Reading an antibody interface with a DUF427 protein

Our starting design is an antibody Fv that rests loops from both its chains, VH and VL, against a DUF427 domain-containing protein. Every structure and every verdict on binding here comes from computation rather than experiment.

The target sequence is: MKAIWNNTIIADSNDIVEVEGNAYFPASAVKQEYLVESPTTSTCPWKGTARYYSLQVEGAENKDAAWYYPEPSQEAASIRGRVAFWKGVEIKE

The starting design is: VH: QVQLVQSGAEVKKPGASVKVSCKASGYTFTSYHMHWVRQAPGQGLEWMGYIIPGDGSAKYNEKFKGKATMTSDTSASTAYMELSSLRSDDTAVYYCARRLADLSSAFGYWGQGTTVTVSS VL: DIVMTQSPSTLSASVGDRVTITCKASQSISRSLAWYQQKPGKAPKLLISDASSLESGVPSRFSGSGSGTEFTLTISSLQPDDFATYFCQQYLKSPFTFGQGTKLEIK

A model of the two together, with the target as the first chain:
Amino acid sequence: MKAIWNNTIIADSNDIVEVEGNAYFPASAVKQEYLVESPTTSTCPWKGTARYYSLQVEGAENKDAAWYYPEPSQEAASIRGRVAFWKGVEIKE
Amino acid sequence: QVQLVQSGAEVKKPGASVKVSCKASGYTFTSYHMHWVRQAPGQGLEWMGYIIPGDGSAKYNEKFKGKATMTSDTSASTAYMELSSLRSDDTAVYYCARRLADLSSAFGYWGQGTTVTVSS
Amino acid sequence: DIVMTQSPSTLSASVGDRVTITCKASQSISRSLAWYQQKPGKAPKLLISDASSLESGVPSRFSGSGSGTEFTLTISSLQPDDFATYFCQQYLKSPFTFGQGTKLEIK
């Protein structure tokens, strides 16, 4: 499964956890050169606090287009540290 | 201020097709999937799938593969769903819907619904 | 597919009553559950997300609870505006599925 944005593969793995319709990639499968740290956080009442990355690809930016839970609740342990994508990031087989 | 405004009611004969539109405003259209949900008269709700605006990728509930085709036009901030080979049991209200946020999968925003009536 | 089963299908009650609607999932959905209210001719309105999180603008007499396979929606003191059909929905795994609905009627 691949995460693609701006005609560029951002992540590629067959080791996916799907939660709430979001494909969670292993952190090791995400290409670090496209990630930019973001101060943005959000809190899900049951999963915990999410942190965000922006994507940068060839001068284009997709702000806060990736998120992960570094310390999820026990109920969400399966997605610990995994990265999911939104904001027009394509998910393909 | 998120608004989803759908096209008007349609009356069709069996075998025809129909294309329902959903115009979005008040947010960045390409940042969220657009979901479609149907409700037959007096019945419950069925999730049909979603379109990813911009790239044209869609995910379908298996029940509606071959029946529904979901597309979008990003320049018009509009999602479309076409139903083909209409039958009387396709008579329903069709809603477009968007999630509250990227981390919540609950549908916080709904179009007003488009009634499609298929009768001989 | 994850089957969502609501009970009761129809509930008759009076203004001021405490009512409880139950939703059961065919397999664990953790807390990935929403409750919607729908009035005739209108789109569904989100009341509760994540099993228990009350949406902004929804009266505090509505509450949700549960995790895993069993969930409840409670209206602590029924008001005239609350007579509607209520749906639960799981959003843990696609296809996302709804319960069949509970019609709440005036007694």

Numbering runs sequentially along each chain. Binder residues carry the label VH or VL, and unlabelled residues belong to the target.

On the VH side, VH Y32 and VH D102 lie against target W86, VH S31 against K87, and VH L103 against W67. VH D55 and VH S57 meet E90, while VH K59 forms a salt bridge with E18. On the VL side, VL S30, VL R31 and VL D50 gather around target W46. Both chains converge on the target loop carrying E20 and G21. We compare each candidate with the baseline, meaning the best design so far, and keep its swaps only if it ranks higher.

The candidate VH Y32R/VL R31Q is worth a look, because it is predicted to impair binding severely. In the baseline, VH Y32 rests on target W86 and VL R31 on W46. An aromatic ring and a flat guanidinium group are both good partners for tryptophan, so the swaps may disturb useful packing. The candidate cannot be placed reliably on the target, however, and we cannot divide the blame between them. The baseline stays.

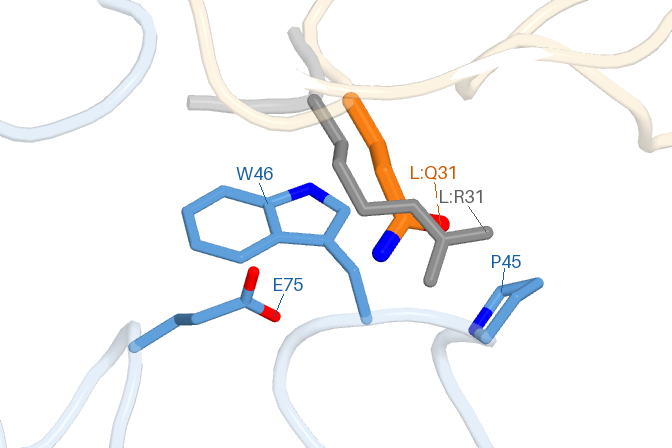
VL R31Q beside target P45, W46 and E75, with the old side chain in gray, the new one in orange and target residues in blue. These views use one predicted model apiece and draw its polar contacts as dashes; the description keeps to bonds found in a majority of the models.

VH S31E/VL F96L, compared with the baseline, is predicted to reduce affinity sharply. VH S31, in CDR-H1, sits against target K87, and VL F96, in CDR-L3, covers E20 and G21. Glutamate near lysine sounds attractive, while leucine gives up a broad ring that suits the exposed backbone at a glycine. No dependable pose emerges to test either idea, and we keep neither swap.

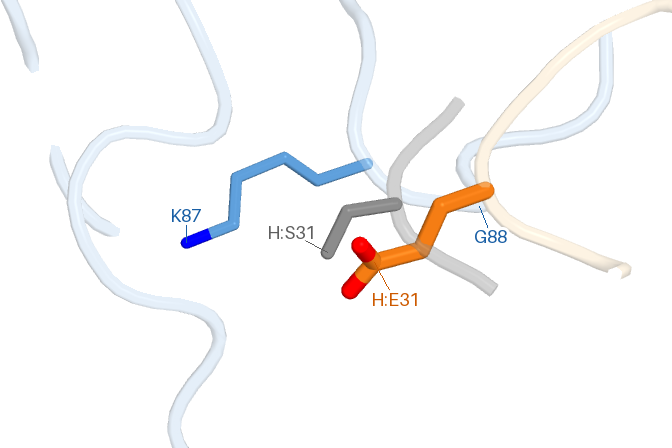
VH S31E near target K87 and G88.

The VH S105N/VL D50M candidate's modelled grip is looser than before. VH S105 hydrogen-bonds to the backbone of target E20, and VL D50 leans on W46 with its negative charge close to E20. Methionine removes that charge, but the longer asparagine may not reproduce serine's bond. The new arrangement is too uncertain to say which swap costs more, and the baseline holds.

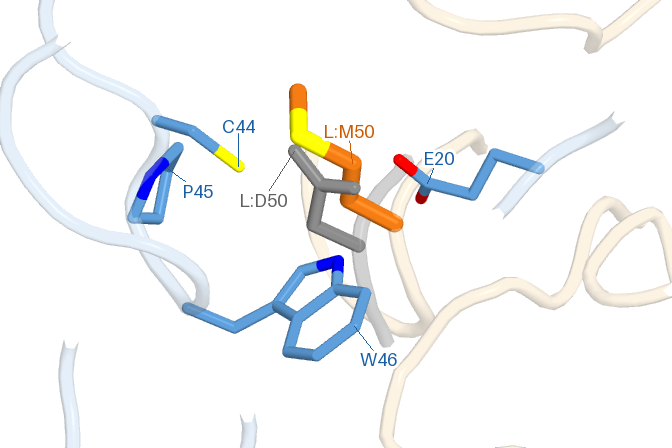
VL D50M among target E20, C44, P45 and W46.

With VL Y91E, the predicted complex seems much more loosely bound. This is a single swap, so the effect belongs to this CDR-L3 position. The tyrosine lies against target E20, and glutamate would replace that packing with a second negative charge. Repulsion is a reasonable inference, though there is no trustworthy pose to confirm it. We keep the tyrosine.

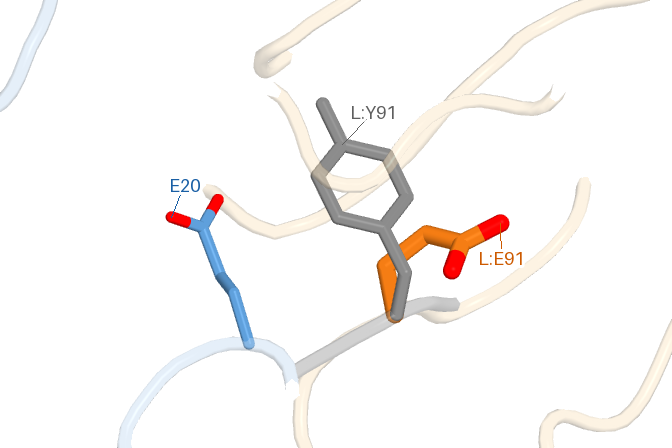
VL Y91E next to target E20.

VH S31D/VH D55S deserves a look, because it greatly improves predicted binding. VH D31 stays against target K87 and adds a backbone-to-backbone hydrogen bond with it. VH S55 still touches E90, but without the like charge that aspartate brings. Both swaps make electrostatic sense, since an acid arrives near a lysine and another leaves the vicinity of a glutamate. We cannot credit either alone, and the pair becomes the new baseline.

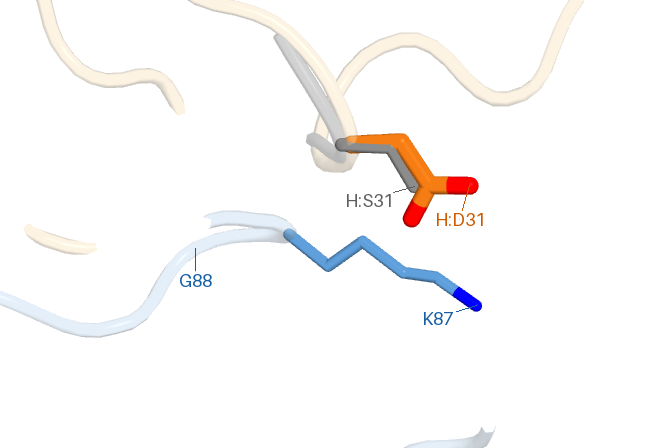
VH S31D near target K87 and G88.

Against this baseline, VL S32H/VL S94H is expected to reduce affinity greatly. VL S32 nestles against target E20 and hydrogen-bonds to it, whereas VL S94 only grazes E18. Histidine rings need considerably more room than serines, so crowding at either site is plausible. The candidate finds no convincing position on the target, and both serines stay.

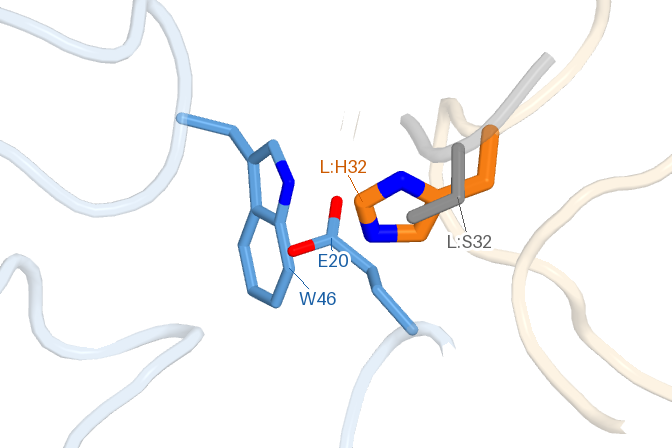
VL S32H beside target E20 and W46.

The computed grip of VH D102T/VL F96L is looser than the baseline's. VH T102 keeps the aspartate's contact with target W86 and also reaches W67. Meanwhile, the light touch of VL F96 on E20 and G21 gives way to a leucine with no consistent contact. Both candidates containing VL F96L rank lower, which casts suspicion on that swap without isolating it. The baseline is unchanged.

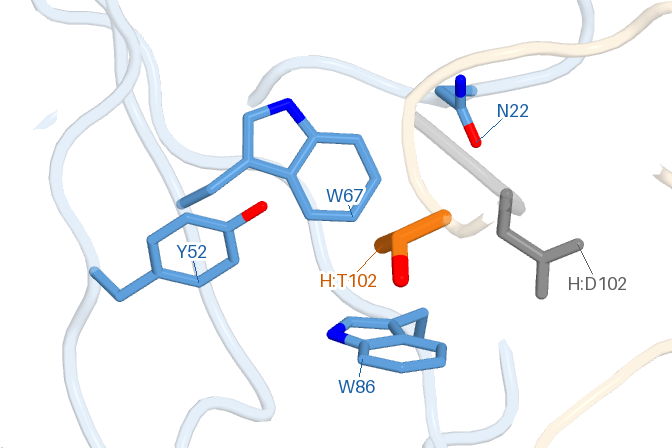
VH D102T among target N22, Y52, W67 and W86.

With VH L103S, the modelled complex seems about as tightly bound as before. Leucine at this CDR-H3 position lies against target W67, while serine instead hydrogen-bonds to N22. Perhaps the polar contact makes up for the lost hydrophobic one, as this patch offers partners for both. A tie does not displace the baseline, so leucine remains.

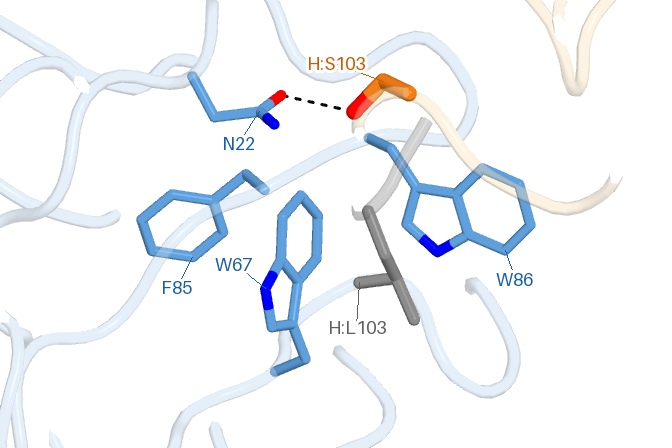
VH L103S near target N22, W67, F85 and W86, with the old binder laid onto the new pose.

VL S32V is worth examining, because it improves computed binding. This CDR-L1 position gives up its hydrogen bond to target E20, but valine remains against E20 and also reaches W46. Nearby, VL L92 picks up contact with W46, while VL S30 loses W46 and VL Y91 loses E20. A compact hydrophobic group between the glutamate and the tryptophan apparently outweighs the hydroxyl's bond. Valine joins the baseline.

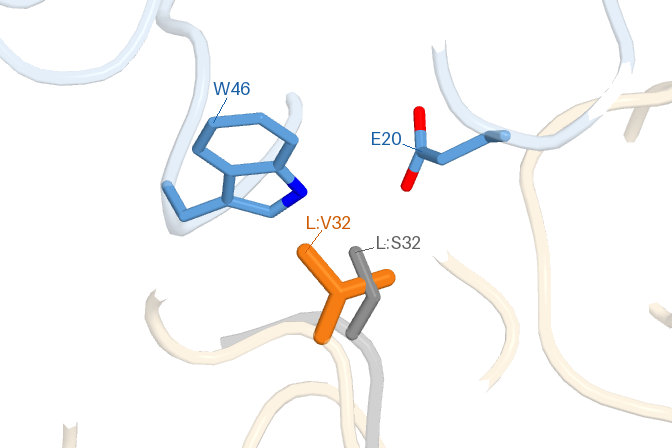
VL S32V beside target E20 and W46.

VL F96S, compared with that baseline, is predicted to lower affinity substantially. Phenylalanine covers target E20 and G21, and serine makes no lasting contact with the target. Elsewhere, VL S94 loses a hydrogen bond to E18, VL D50 shifts from P45 to W46, and VH S104 gains a hydrogen bond to K47. The ring probably fills space that smaller residues leave open, a reading that also fits the leucine candidates. We keep phenylalanine.

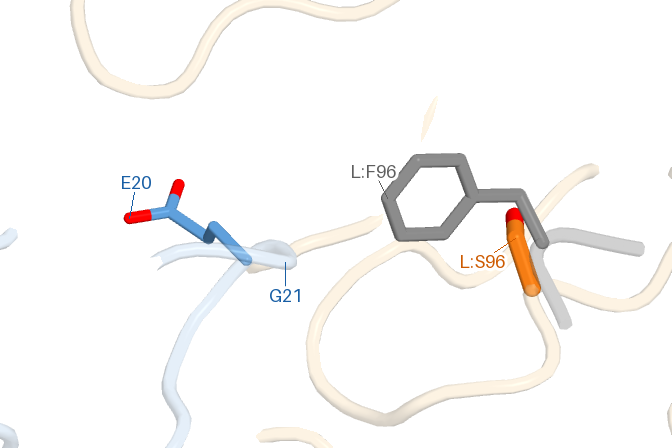
VL F96S beside target E20 and G21.

The VH A101I/VH L103W candidate's predicted grip is no tighter or looser than before. VH A101 just brushes target W86, and isoleucine there has no stable contact. VH W103 retains the backbone hydrogen bond to N22 and the W86 contact that leucine makes in this baseline, and spreads onto target S42, Y52 and W67. VL S94 also gains a backbone hydrogen bond to E18. Notice that the broader contact brings no clear benefit, for reasons the contacts do not reveal. Neither swap is kept.

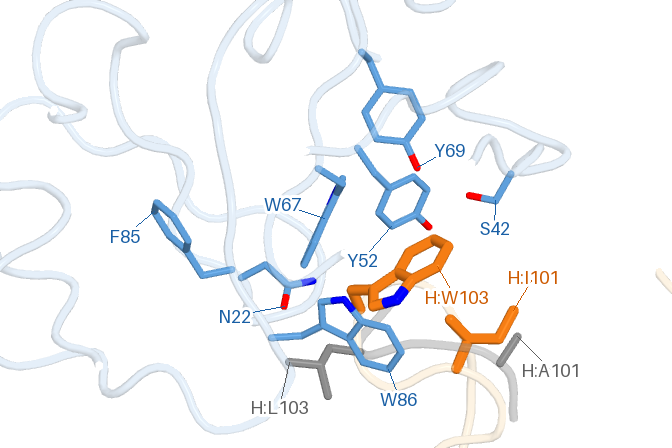
VH A101I/VH L103W with target residues including N22, S42, Y52, W67 and W86.

With VL V32H, the computed complex seems far more loosely bound. Locally the histidine looks appealing, since it touches target E20 and W46 as valine does and hydrogen-bonds to both. VH S104 also gains a hydrogen bond to E20, and VL S94 a backbone bond to E18. But VH S57 loses its bond to E90, VH D102 leaves W86, and VL D50 leaves P45. We can infer that fitting the larger ring unsettles the wider interface, which may also bear on the earlier histidine pair. Valine stays.

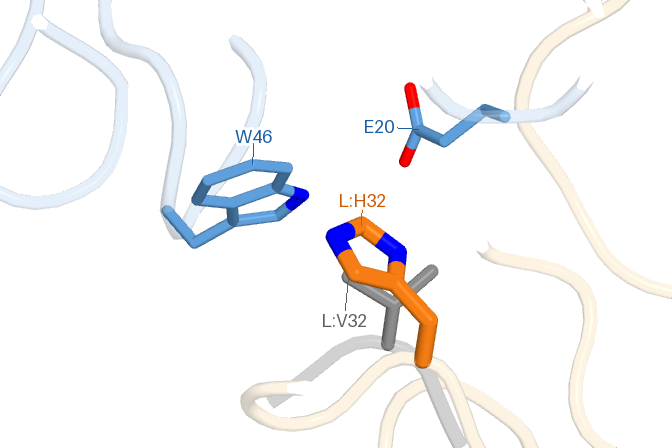
VL V32H beside target E20 and W46.

VH L103I/VH S104P merits a look, because it severely impairs modelled binding. In the baseline, VH L103 contacts target W86 and makes a backbone hydrogen bond to N22, and VH S104 bonds to N22 as well. Proline has neither a hydroxyl nor a backbone NH, and isoleucine branches close to the main chain, so together they may reshape CDR-H3. Without a reliable pose this remains conjecture, and we set both aside.

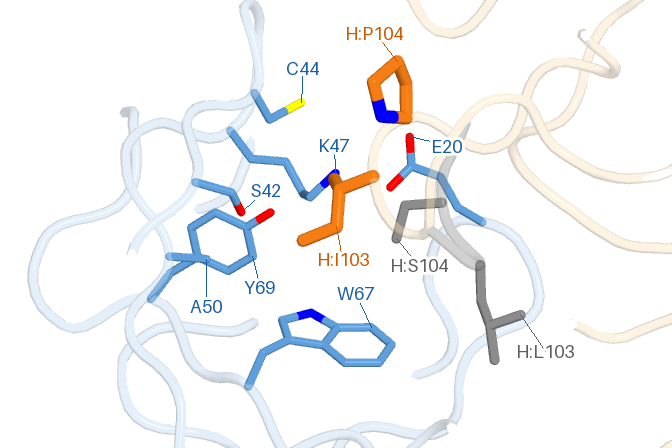
VH L103I/VH S104P laid onto the earlier design's pose, with target residues including E20, K47, W67 and Y69.

VH A101R, relative to the baseline, is predicted to enhance affinity. Alanine and arginine both only skim target W86, so the direct contacts do not explain the gain. A positive charge might complement the target's acidic residues from a distance, or arginine might steady its own loop. The swap enters the baseline.

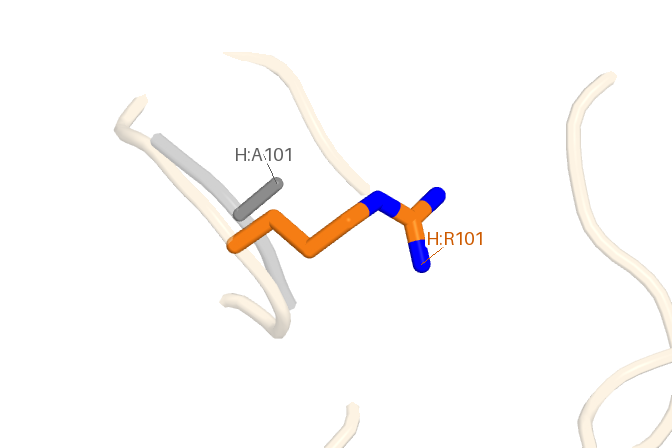
VH A101R, with no target residue close enough to be drawn.

The VH R99K/VL S30G candidate's expected grip is tighter than before. VH R99 hydrogen-bonds to the backbone of target E20, a residue that lysine hardly reaches. VL S30 rests on W46 in this baseline, and glycine has no persistent contact. Both positions lose contact, so the interface offers no evident explanation, and neither swap can claim the gain alone. We carry both forward.

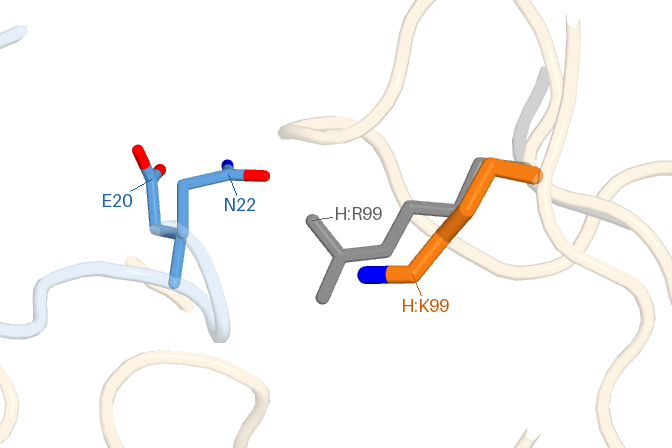
VH R99K near target E20 and N22.

The best design of the series therefore combines VH S31D/D55S/R99K/A101R with VL S30G/S32V. Its predicted binding is far better than the starting design's, and its interface is modelled with confidence.

Its sequence is: VH: QVQLVQSGAEVKKPGASVKVSCKASGYTFTDYHMHWVRQAPGQGLEWMGYIIPGSGSAKYNEKFKGKATMTSDTSASTAYMELSSLRSDDTAVYYCARKLRDLSSAFGYWGQGTTVTVSS VL: DIVMTQSPSTLSASVGDRVTITCKASQSIGRVLAWYQQKPGKAPKLLISDASSLESGVPSRFSGSGSGTEFTLTISSLQPDDFATYFCQQYLKSPFTFGQGTKLEIK

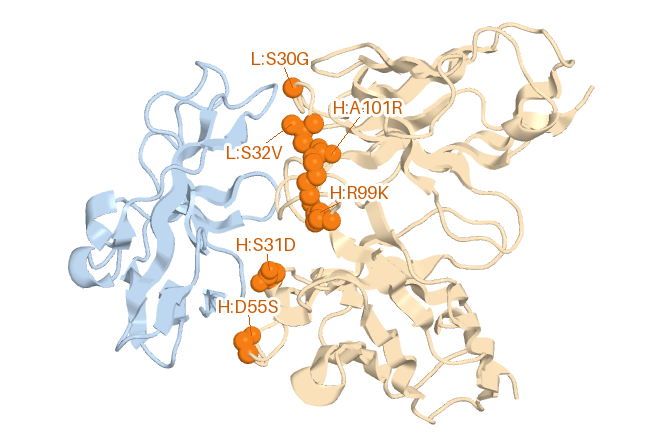
The whole final complex, with the target in pale blue, the binder in pale orange and side chains that differ from the start as orange spheres.

What, then, does this target want? Around E20, G21 and W46, the predictions favor carefully sized packing groups: an aromatic ring at VL 96, a compact hydrophobic residue at VL 32, and tyrosine over glutamate at VL 91. Each preference rests on a single swap. In the final model, VL L92 also bonds backbone to backbone with E20, and VL R31 lies on W46 while forming a salt bridge with E75.

The predictions also favor complementary charge. VH D31 forms a salt bridge with target K87 in the final model, VH K59 pairs with E18, and neutral serines at VH 55 and VH 57 meet E90. VH Y32 covers W86, while the VH 103 backbone and VH S104 engage N22. These roles are less certain, since they come from paired swaps or from the structure alone. The VH 103 side chain tolerates quite different sizes, and arginine is favored at VH 101, as is the pairing of VH K99 with VL G30, for unclear reasons.

The predictions argue against adding an acid beside E20, shrinking VL 96, putting histidine at VL 32, or combining isoleucine and proline at VH 103 and VH 104. They favor preserving the fit of the whole interface over collecting extra contacts at any one position.